# Mutating a nanobody against a DUF4240 domain protein

The starting design was a 125-residue nanobody, modelled with all three CDR loops resting against helices and an adjoining loop of a DUF4240 domain-containing protein from Actinomycetes. The structures and outcomes here are computed predictions, not assay measurements.

Target sequence: MVEAALPKFLGNLRSAGEGLSAQELTDLDRVVERKLYDIDRADVQAVTDGSDDGFLYARGFIVAMGRDFYTAVAEDPETAVPDAECERMCYFFAHLHHERHGAFPDTGSGISRESCSNPAGWPR

Starting nanobody: QVQLVESGGGLVQAGGSLRLACIASGRSISGLFIAWFRQAPGKEREFVAAIFQPVGIPYYGESVKGRFTISRDNAKNTVYLQMNRLKPEDTAVYFCAAVNGLPRYISDPKRYSFWGQGTQVTVSS

In silico complex, binder last:
Amino acid sequence: MVEAALPKFLGNLRSAGEGLSAQELTDLDRVVERKLYDIDRADVQAVTDGSDDGFLYARGFIVAMGRDFYTAVAEDPETAVPDAECERMCYFFAHLHHERHGAFPDTGSGISRESCSNPAGWPR
Amino acid sequence: QVQLVESGGGLVQAGGSLRLACIASGRSISGLFIAWFRQAPGKEREFVAAIFQPVGIPYYGESVKGRFTISRDNAKNTVYLQMNRLKPEDTAVYFCAAVNGLPRYISDPKRYSFWGQGTQVTVSS
Repeated sequence: MVEAALPKFLGNLRSAGEGLSAQELTDLDRVVERKLYDIDRADVQAVTDGSDDGFLYARGFIVAMGRDFYTAVAEDPETAVPDAECERMCYFFAHLHHERHGAFPDTGSGISRESCSNPAGWPR
Repeated sequence: QVQLVESGGGLVQAGGSLRLACIASGRSISGLFIAWFRQAPGKEREFVAAIFQPVGIPYYGESVKGRFTISRDNAKNTVYLQMNRLKPEDTAVYFCAAVNGLPRYISDPKRYSFWGQGTQVTVSS
């Protein structure tokens, strides 16, 4: 049921984003980038999807579900829903920025959205 | 580190088709922004097409839109450029290029970190 609402949610998000400046889209992309990075963790992967791309998409779903769900998963990974994915959320604002401004945003963060790229999440 | 090798170039008559392949090795093409550029003699490199993982969104230069199609096969670690309705002005060396993540300007060759050696495409009239 929650996954079935994602297309409508993403459509609403796109409409809301069409009035935003290049800087506002860059700021939102930076937020998504950080949120994906902060849950790039072995314990979150263990309860979601084991493949590199699948784990990115699973993190996209967690971000797309909003602040309360995201926080719950970050604090207790068992809250996550197995096999739930939202590929479109992972680069949503970057894509919109490119469509409207002819360039991808420069978030200035120095971090990666790829799985296993956050050293704090993959300790030994 | 990724190495890129182009193939599929050759001589073709105007109106014909060719399919180029960019075969990557050393790492998966996941996470890479992969583009085709071309360079005709005496001209600067021109952006042709690109595809971005993870979403598979294609981008095309205006001169090739509608005639060329970029696609990928992650299992073969390969990106393809299908070139239809070829014209003499499509004659060039075609290069595959890649960069981690999203290049700020997709048509700027300086944004790409990895380059193949190129494959010659010649379209005769």

Numbering runs sequentially along each chain, with no antibody scheme, and every mutation is on the binder.

In CDR1, S30 hydrogen-bonded to target D53 and F33 lay against target F104. CDR2 covered the helices: F52 met target Y91, V55 met target E87, I57 met target H95, and Y59 reached target H98 and F104, while the P54 backbone hydrogen-bonded to target Y57.

In CDR3, L102 touched target Y91 and F104, Y105 touched target A103, and I106 touched target H98 and F104. Binder R104 made a backbone-to-backbone hydrogen bond with target F104 and a salt bridge with target D106.

## Across the three CDR loops

The first candidate, S30R/L102I, was predicted to hurt binding badly compared with the start. It could not be placed reliably on the target, so there were no new contacts to read. Arginine lengthened the side chain facing target D53, while isoleucine altered the shape against target Y91 and F104. This pair alone could not show which mattered.

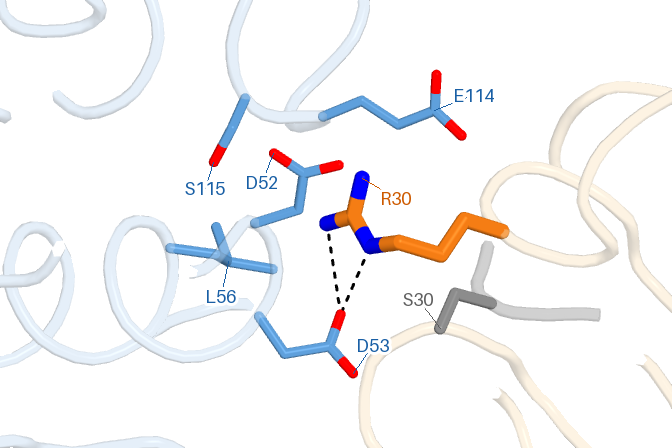
S30R near target D52, D53 and E114, with the old side chain gray, the new one orange and target residues blue. Each close-up shows one of several predicted models, with close polar atoms joined by dashes; the text follows the consensus of the predictions, so the two can differ.

Carrying P54L/I106D, the binder was predicted to be about as strong as the running best. L54 kept the backbone bond to target Y57 and added packing against target L56 and Y91. The aspartate at binder 106 stayed against target H98 and F104 and gained a hydrogen bond to H98. The extra contacts brought no net benefit, and neither mutation was kept.

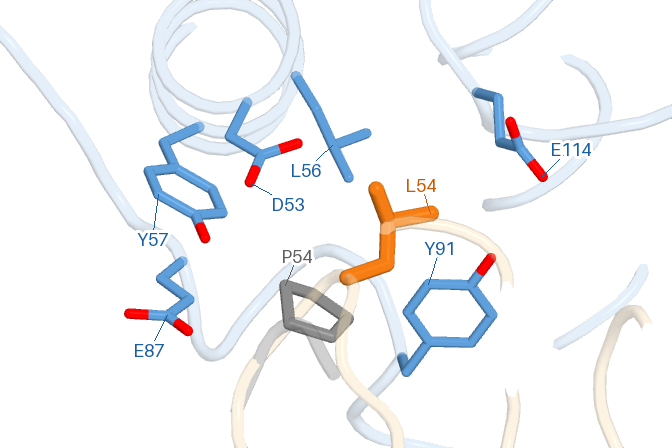
P54L among target L56, Y57, E87 and Y91.

F33I/Y105F came out as probably much looser than the running best, with no dependable docked structure. It removed the aromatic ring that had met target F104 and the hydroxyl of the tyrosine beside target A103. Isoleucine cannot offer a ring's broad, flat face, which may have mattered, but the two effects were not separated.

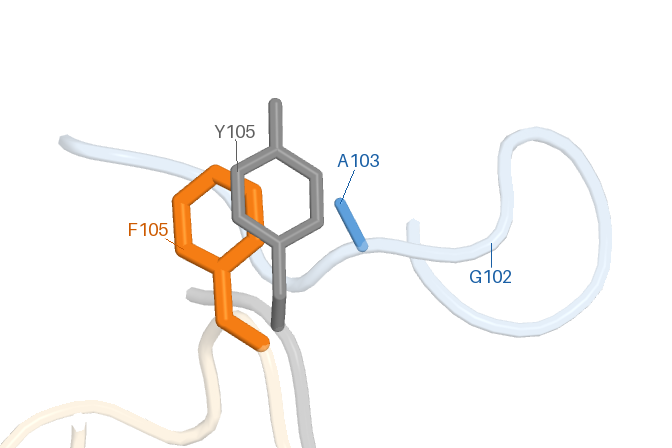
Y105F beside target G102 and A103, with the variant laid onto the earlier design's pose.

The complex bearing P54N/P103Y was likely far looser than with the running best, and its arrangement was uncertain. Binder P54 had bonded to target Y57 through its backbone, and binder P103 had only grazed target F104. Proline restricts backbone geometry, so replacing one in each of two loops may have unsettled their shapes.

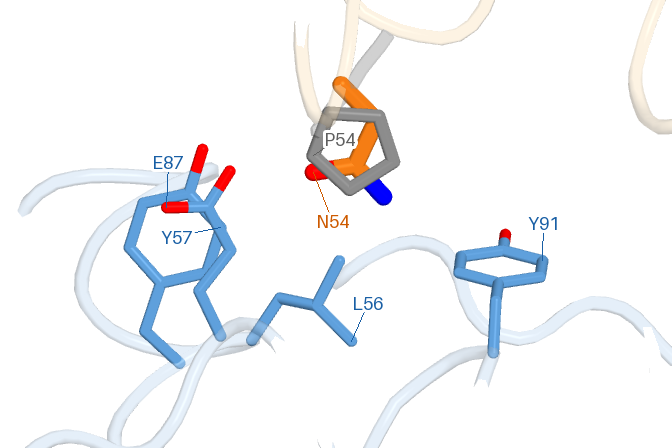
P54N overlaid on the earlier design's pose, near target L56, Y57, E87 and Y91.

## CDR1 and CDR2 along the target helices

The S30K/Q53I change was predicted to help binding, and it became the running best. Binder position 30 traded its hydrogen bond with target D53 for a salt bridge with target D52. Binder Q53 had only brushed target D53 and Y57, and I53 made no lasting contact. A positive charge beside two aspartates is a plausible explanation, although an indirect contribution from the isoleucine could not be excluded.

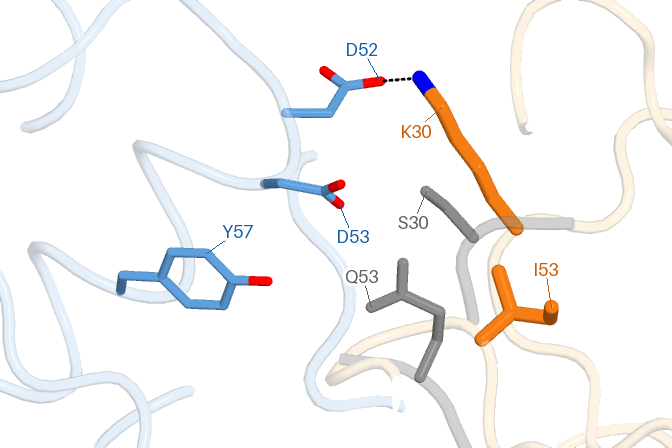
S30K and Q53I with target D52, D53 and Y57.

With F52H, the binder was probably much stronger than the running best, and this mutation was carried forward too. Phenylalanine had packed against target Y91. Histidine preserved that contact, added packing against target H95 and hydrogen-bonded to it. Nearby, binder P54 gained contact with target Y91, and binder Y59 with target H95.

As a single mutation, this one could take the credit. Histidine is a smaller flat ring with nitrogens available for hydrogen bonding, which seems to suit a surface that is both aromatic and polar.

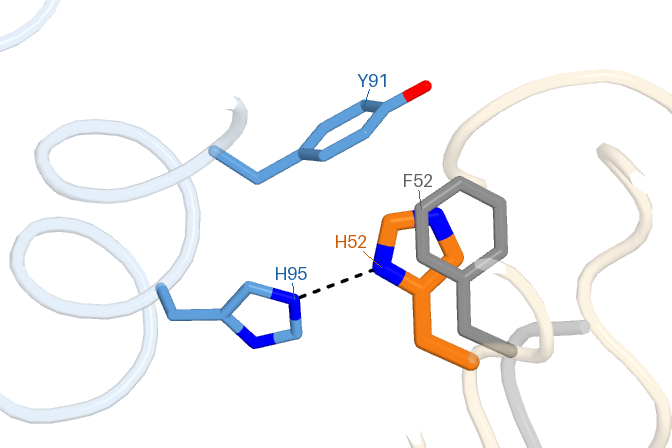
F52H beside target Y91 and H95.

## Around target F104 and Y91

F33D/P103E looked far looser than the running best in the prediction, which gave no trustworthy placement. Binder F33 had packed against target F104, and binder P103 had sat at its margin. Two carboxylates next to a hydrophobic ring would probably be costly to strip of water, and the mutations also removed an aromatic contact and a proline's rigidity.

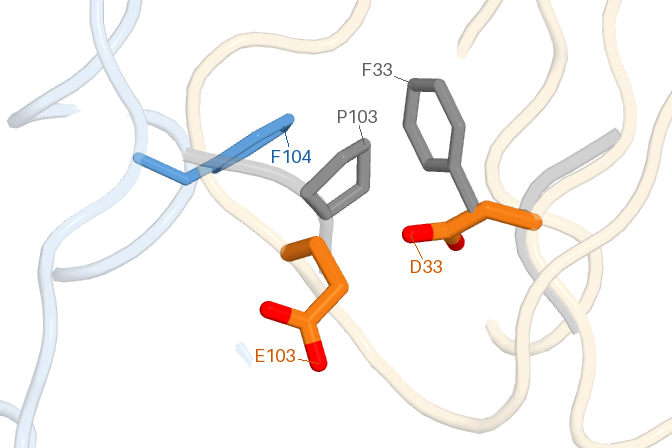
P103E and F33D around target F104, with the variant superimposed on the earlier design's pose.

The complex with P103A alone was likely much looser than with the running best, again without a well-defined binding mode. The proline had hardly touched target F104, so lost contact did not explain it. Tyrosine, glutamate and now alanine at binder 103 had all appeared in large predicted losses. I infer that the proline shaped CDR3 so that its neighbours could reach the target.

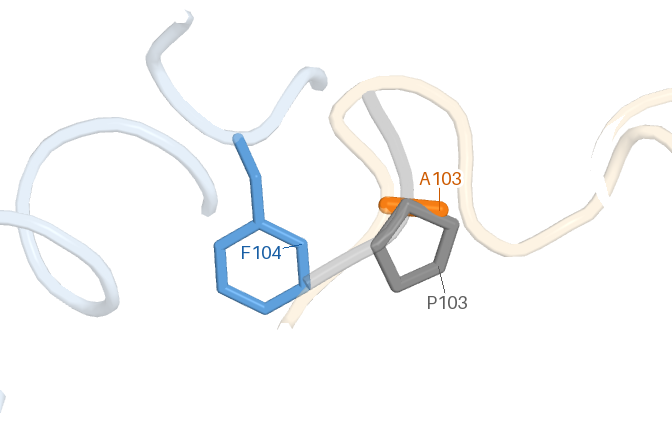
P103A near target F104, shown on the earlier design's pose.

The P54I/Y59G change was predicted to weaken binding severely, and no reliable complex emerged. By this stage, binder P54 touched target Y91 and E114 besides bonding to target Y57. Binder Y59 lay across target H95, H98 and F104 and hydrogen-bonded to H95. Glycine removed that entire side chain, an obvious possible cause, though the proline was lost as well.

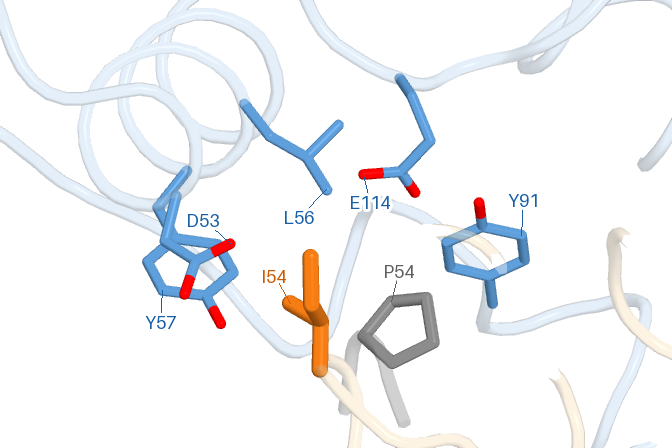
P54I placed on the earlier design's pose, among target L56, Y57, Y91 and E114.

Carrying only L102I, the binder was probably far weaker than the running best. Isoleucine still packed against target Y91 and F104, as leucine had, and binder framework residue R72 even gained a salt bridge with target E87. The contacts did not account for the loss. Isoleucine branches closer to the backbone, so it may have fitted the two rings less well or strained the loop. This also made L102I a likely contributor to the first candidate's result.

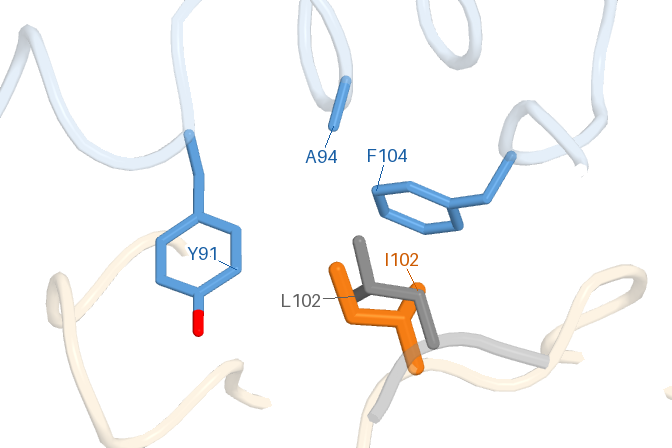
L102I with target Y91, A94 and F104.

H52K/I106F was flagged as probably much looser than the running best, with its position on the target unresolved. A flexible, charged lysine replaced the ring that had packed against target Y91 and bonded to target H95. Phenylalanine added bulk where isoleucine had met target H98 and F104. Either lost ring packing or crowding could have been responsible.

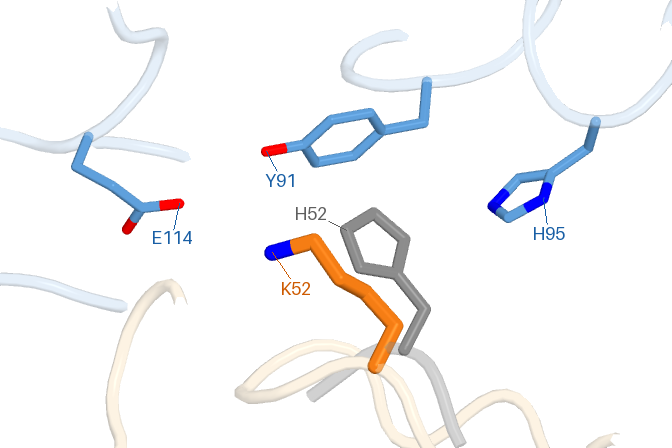
H52K near target Y91, H95 and E114.

The complex bearing K30S/P54L was likely far looser than with the running best, and could not be modelled with confidence. Binder K30 was by now only brushing target D52 and D53, though its charge may still have helped. Leucine replaced the proline that met target Y57, Y91 and E114. S30 and L54 had coexisted without apparent harm in the second candidate, so their effect seems to have depended on the rest of the sequence, which now included H52 and I53.

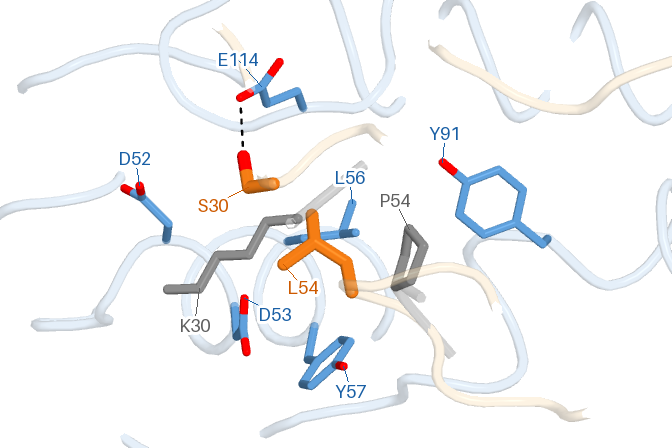
P54L and K30S with target D52, D53, L56, Y57, Y91 and E114.

The F33L change was predicted to hurt binding, though less than the preceding losses. Leucine did not maintain phenylalanine's contact with target F104, and binder I106 lost its packing against target H98. The salt bridge from binder R72 to target E87 appeared again without making up the difference. Together with the isoleucine and aspartate variants, this suggested that binder 33 needed the reach and flat face of a ring, beyond simple hydrophobicity.

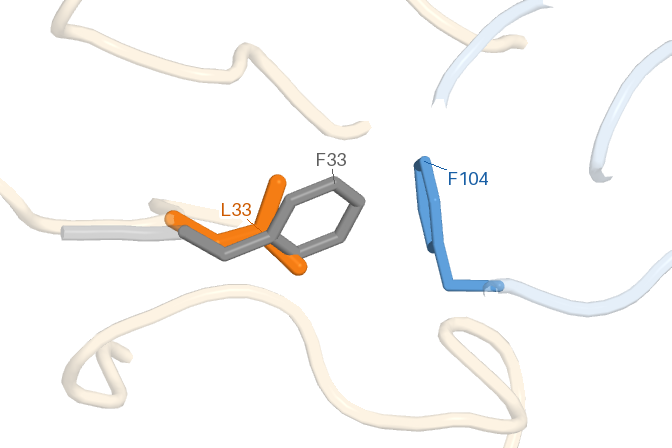
F33L next to target F104.

With H52F/L102I, the binder was probably much weaker than the running best and had no settled placement. It gave up the histidine's hydrogen bond to target H95 and changed the branching against target Y91 and F104. That fitted the single mutations, in which H52 and L102 had each been predicted to be much the better choice.

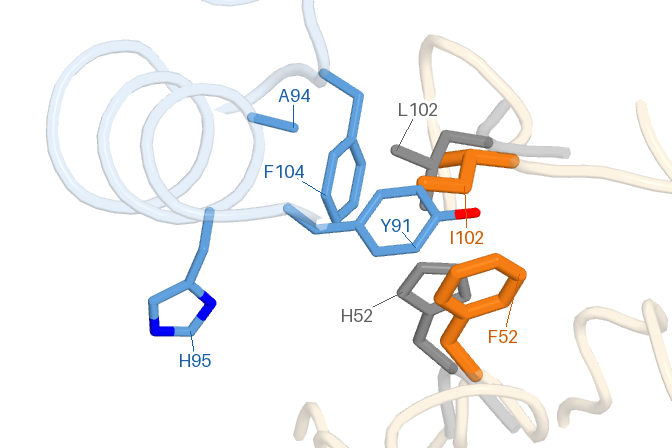
L102I and H52F around target Y91, A94, H95 and F104.

I57L/L102F came out as probably far looser than the running best, with no credible docking. Binder I57 had rested on target H95, and binder L102 on target Y91 and F104. Both replacements stayed hydrophobic, so shape or size was the likelier problem. Phenylalanine may have been too large for leucine's place, but I57L was never tested alone.

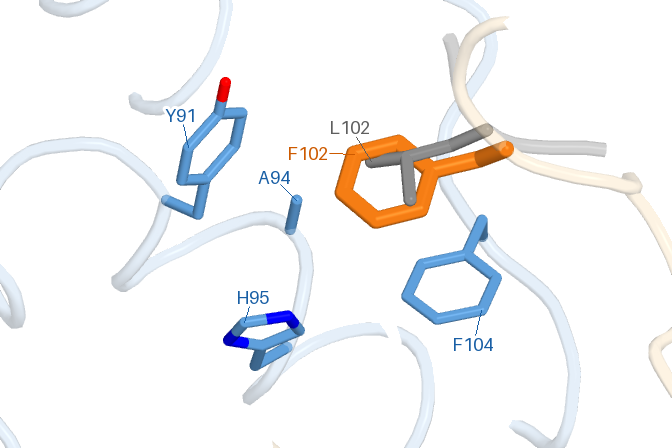
L102F among target Y91, A94, H95 and F104.

## The flanks of the aromatic patch

The complex with P54L/Y105L was likely much looser than with the running best, and its geometry was left in doubt. The mutations replaced the proline facing target Y57, Y91 and E114 and the ring resting on target A103. Both replacements of binder Y105 had now accompanied large predicted losses, but always with a second mutation, so the case for tyrosine remained circumstantial.

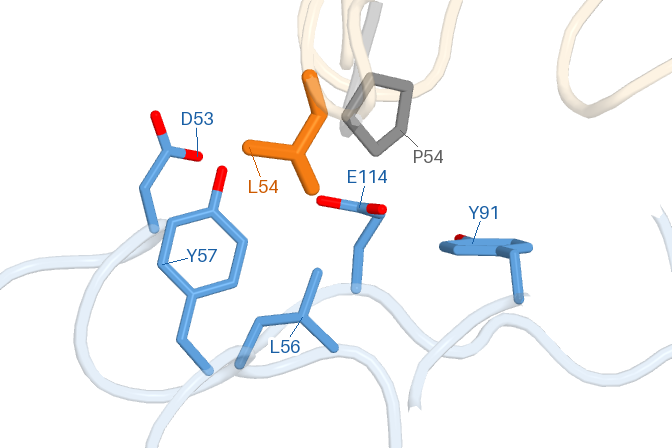
P54L set onto the earlier design's pose, near target L56, Y57, Y91 and E114.

The G31T change was predicted to be roughly neutral for binding and was not kept. Glycine had scarcely reached target E114, whereas threonine packed against it, and binder R72 again paired with target E87. There was evidently room for a small side chain in this part of CDR1, but filling it brought no clear advantage.

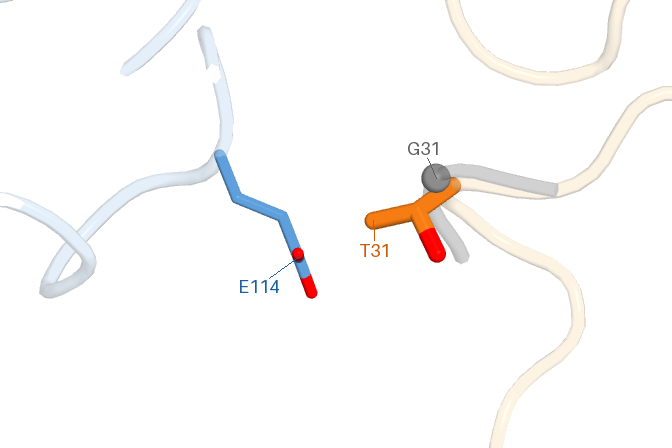
G31T beside target E114.

Carrying K30R/Y59F, the binder was probably stronger than the running best, and it took over that place. Where lysine had only skimmed target D52 and D53, arginine packed against D53 and formed a salt bridge with it. Binder F59 lost tyrosine's hydrogen bond to target H95 but kept the packing against target H95, H98 and F104.

Arginine's broad guanidinium group pairs well with a carboxylate, and the ring at binder 59 appeared to matter more than its hydroxyl. The gain nevertheless belonged to the pair, since neither mutation was isolated.

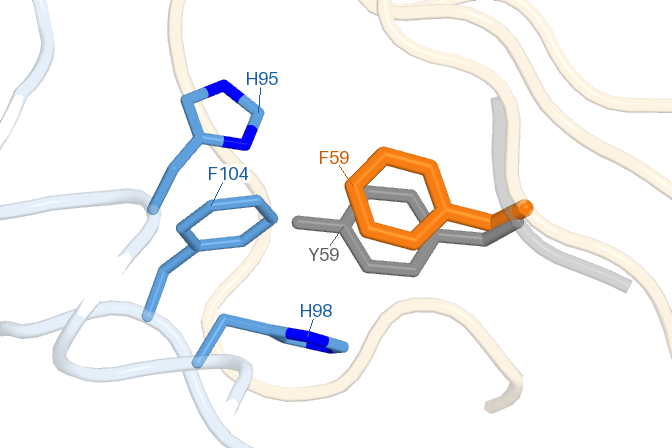
Y59F against target H95, H98 and F104.

## The whole interface

That candidate was the best overall. It differed from the start by S30R/F52H/Q53I/Y59F and was predicted to bind far better, with a confidently modelled interface.

Final nanobody: QVQLVESGGGLVQAGGSLRLACIASGRSIRGLFIAWFRQAPGKEREFVAAIHIPVGIPFYGESVKGRFTISRDNAKNTVYLQMNRLKPEDTAVYFCAAVNGLPRYISDPKRYSFWGQGTQVTVSS

The framework also took part, with binder R72 forming a salt bridge to target E87 and binder N74 hydrogen-bonding to target D53. Binder R104 kept its backbone bond to target F104, but no longer showed the salt bridge to target D106.

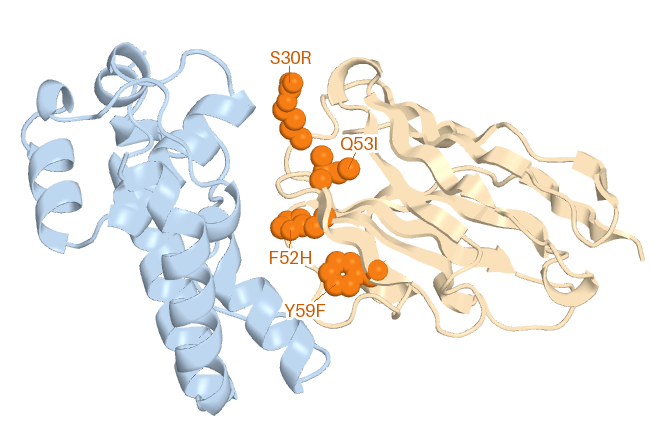
The final complex, with the target pale blue, the binder pale orange and side chains that differ from the start as orange spheres.

## What this target wants from a binder

The predictions favored a closely fitted cover over target Y91, H95, H98 and F104. On the binder, the best-supported choices were histidine at 52 to pack and hydrogen-bond, phenylalanine at 33 to reach target F104, leucine at 102 against target Y91 and F104, and proline at 103, probably for loop shape.

Evidence from paired mutations was less firm. It favored an aromatic ring at binder 59 and a positive side chain at binder 30 facing target D52 and D53, with arginine in the best design. Binder P54, I57 and Y105 were safest left alone, although leucine at 54 was tolerated once, alongside aspartate at 106.

The predictions argued against removing the ring at binder 33, replacing binder P103, or treating isoleucine as interchangeable with leucine at binder 102. They also gave little reason to chase extra contacts for their own sake: threonine at binder 31 made no clear difference, and the salt bridge to target E87 appeared in better, unchanged and worse candidates alike.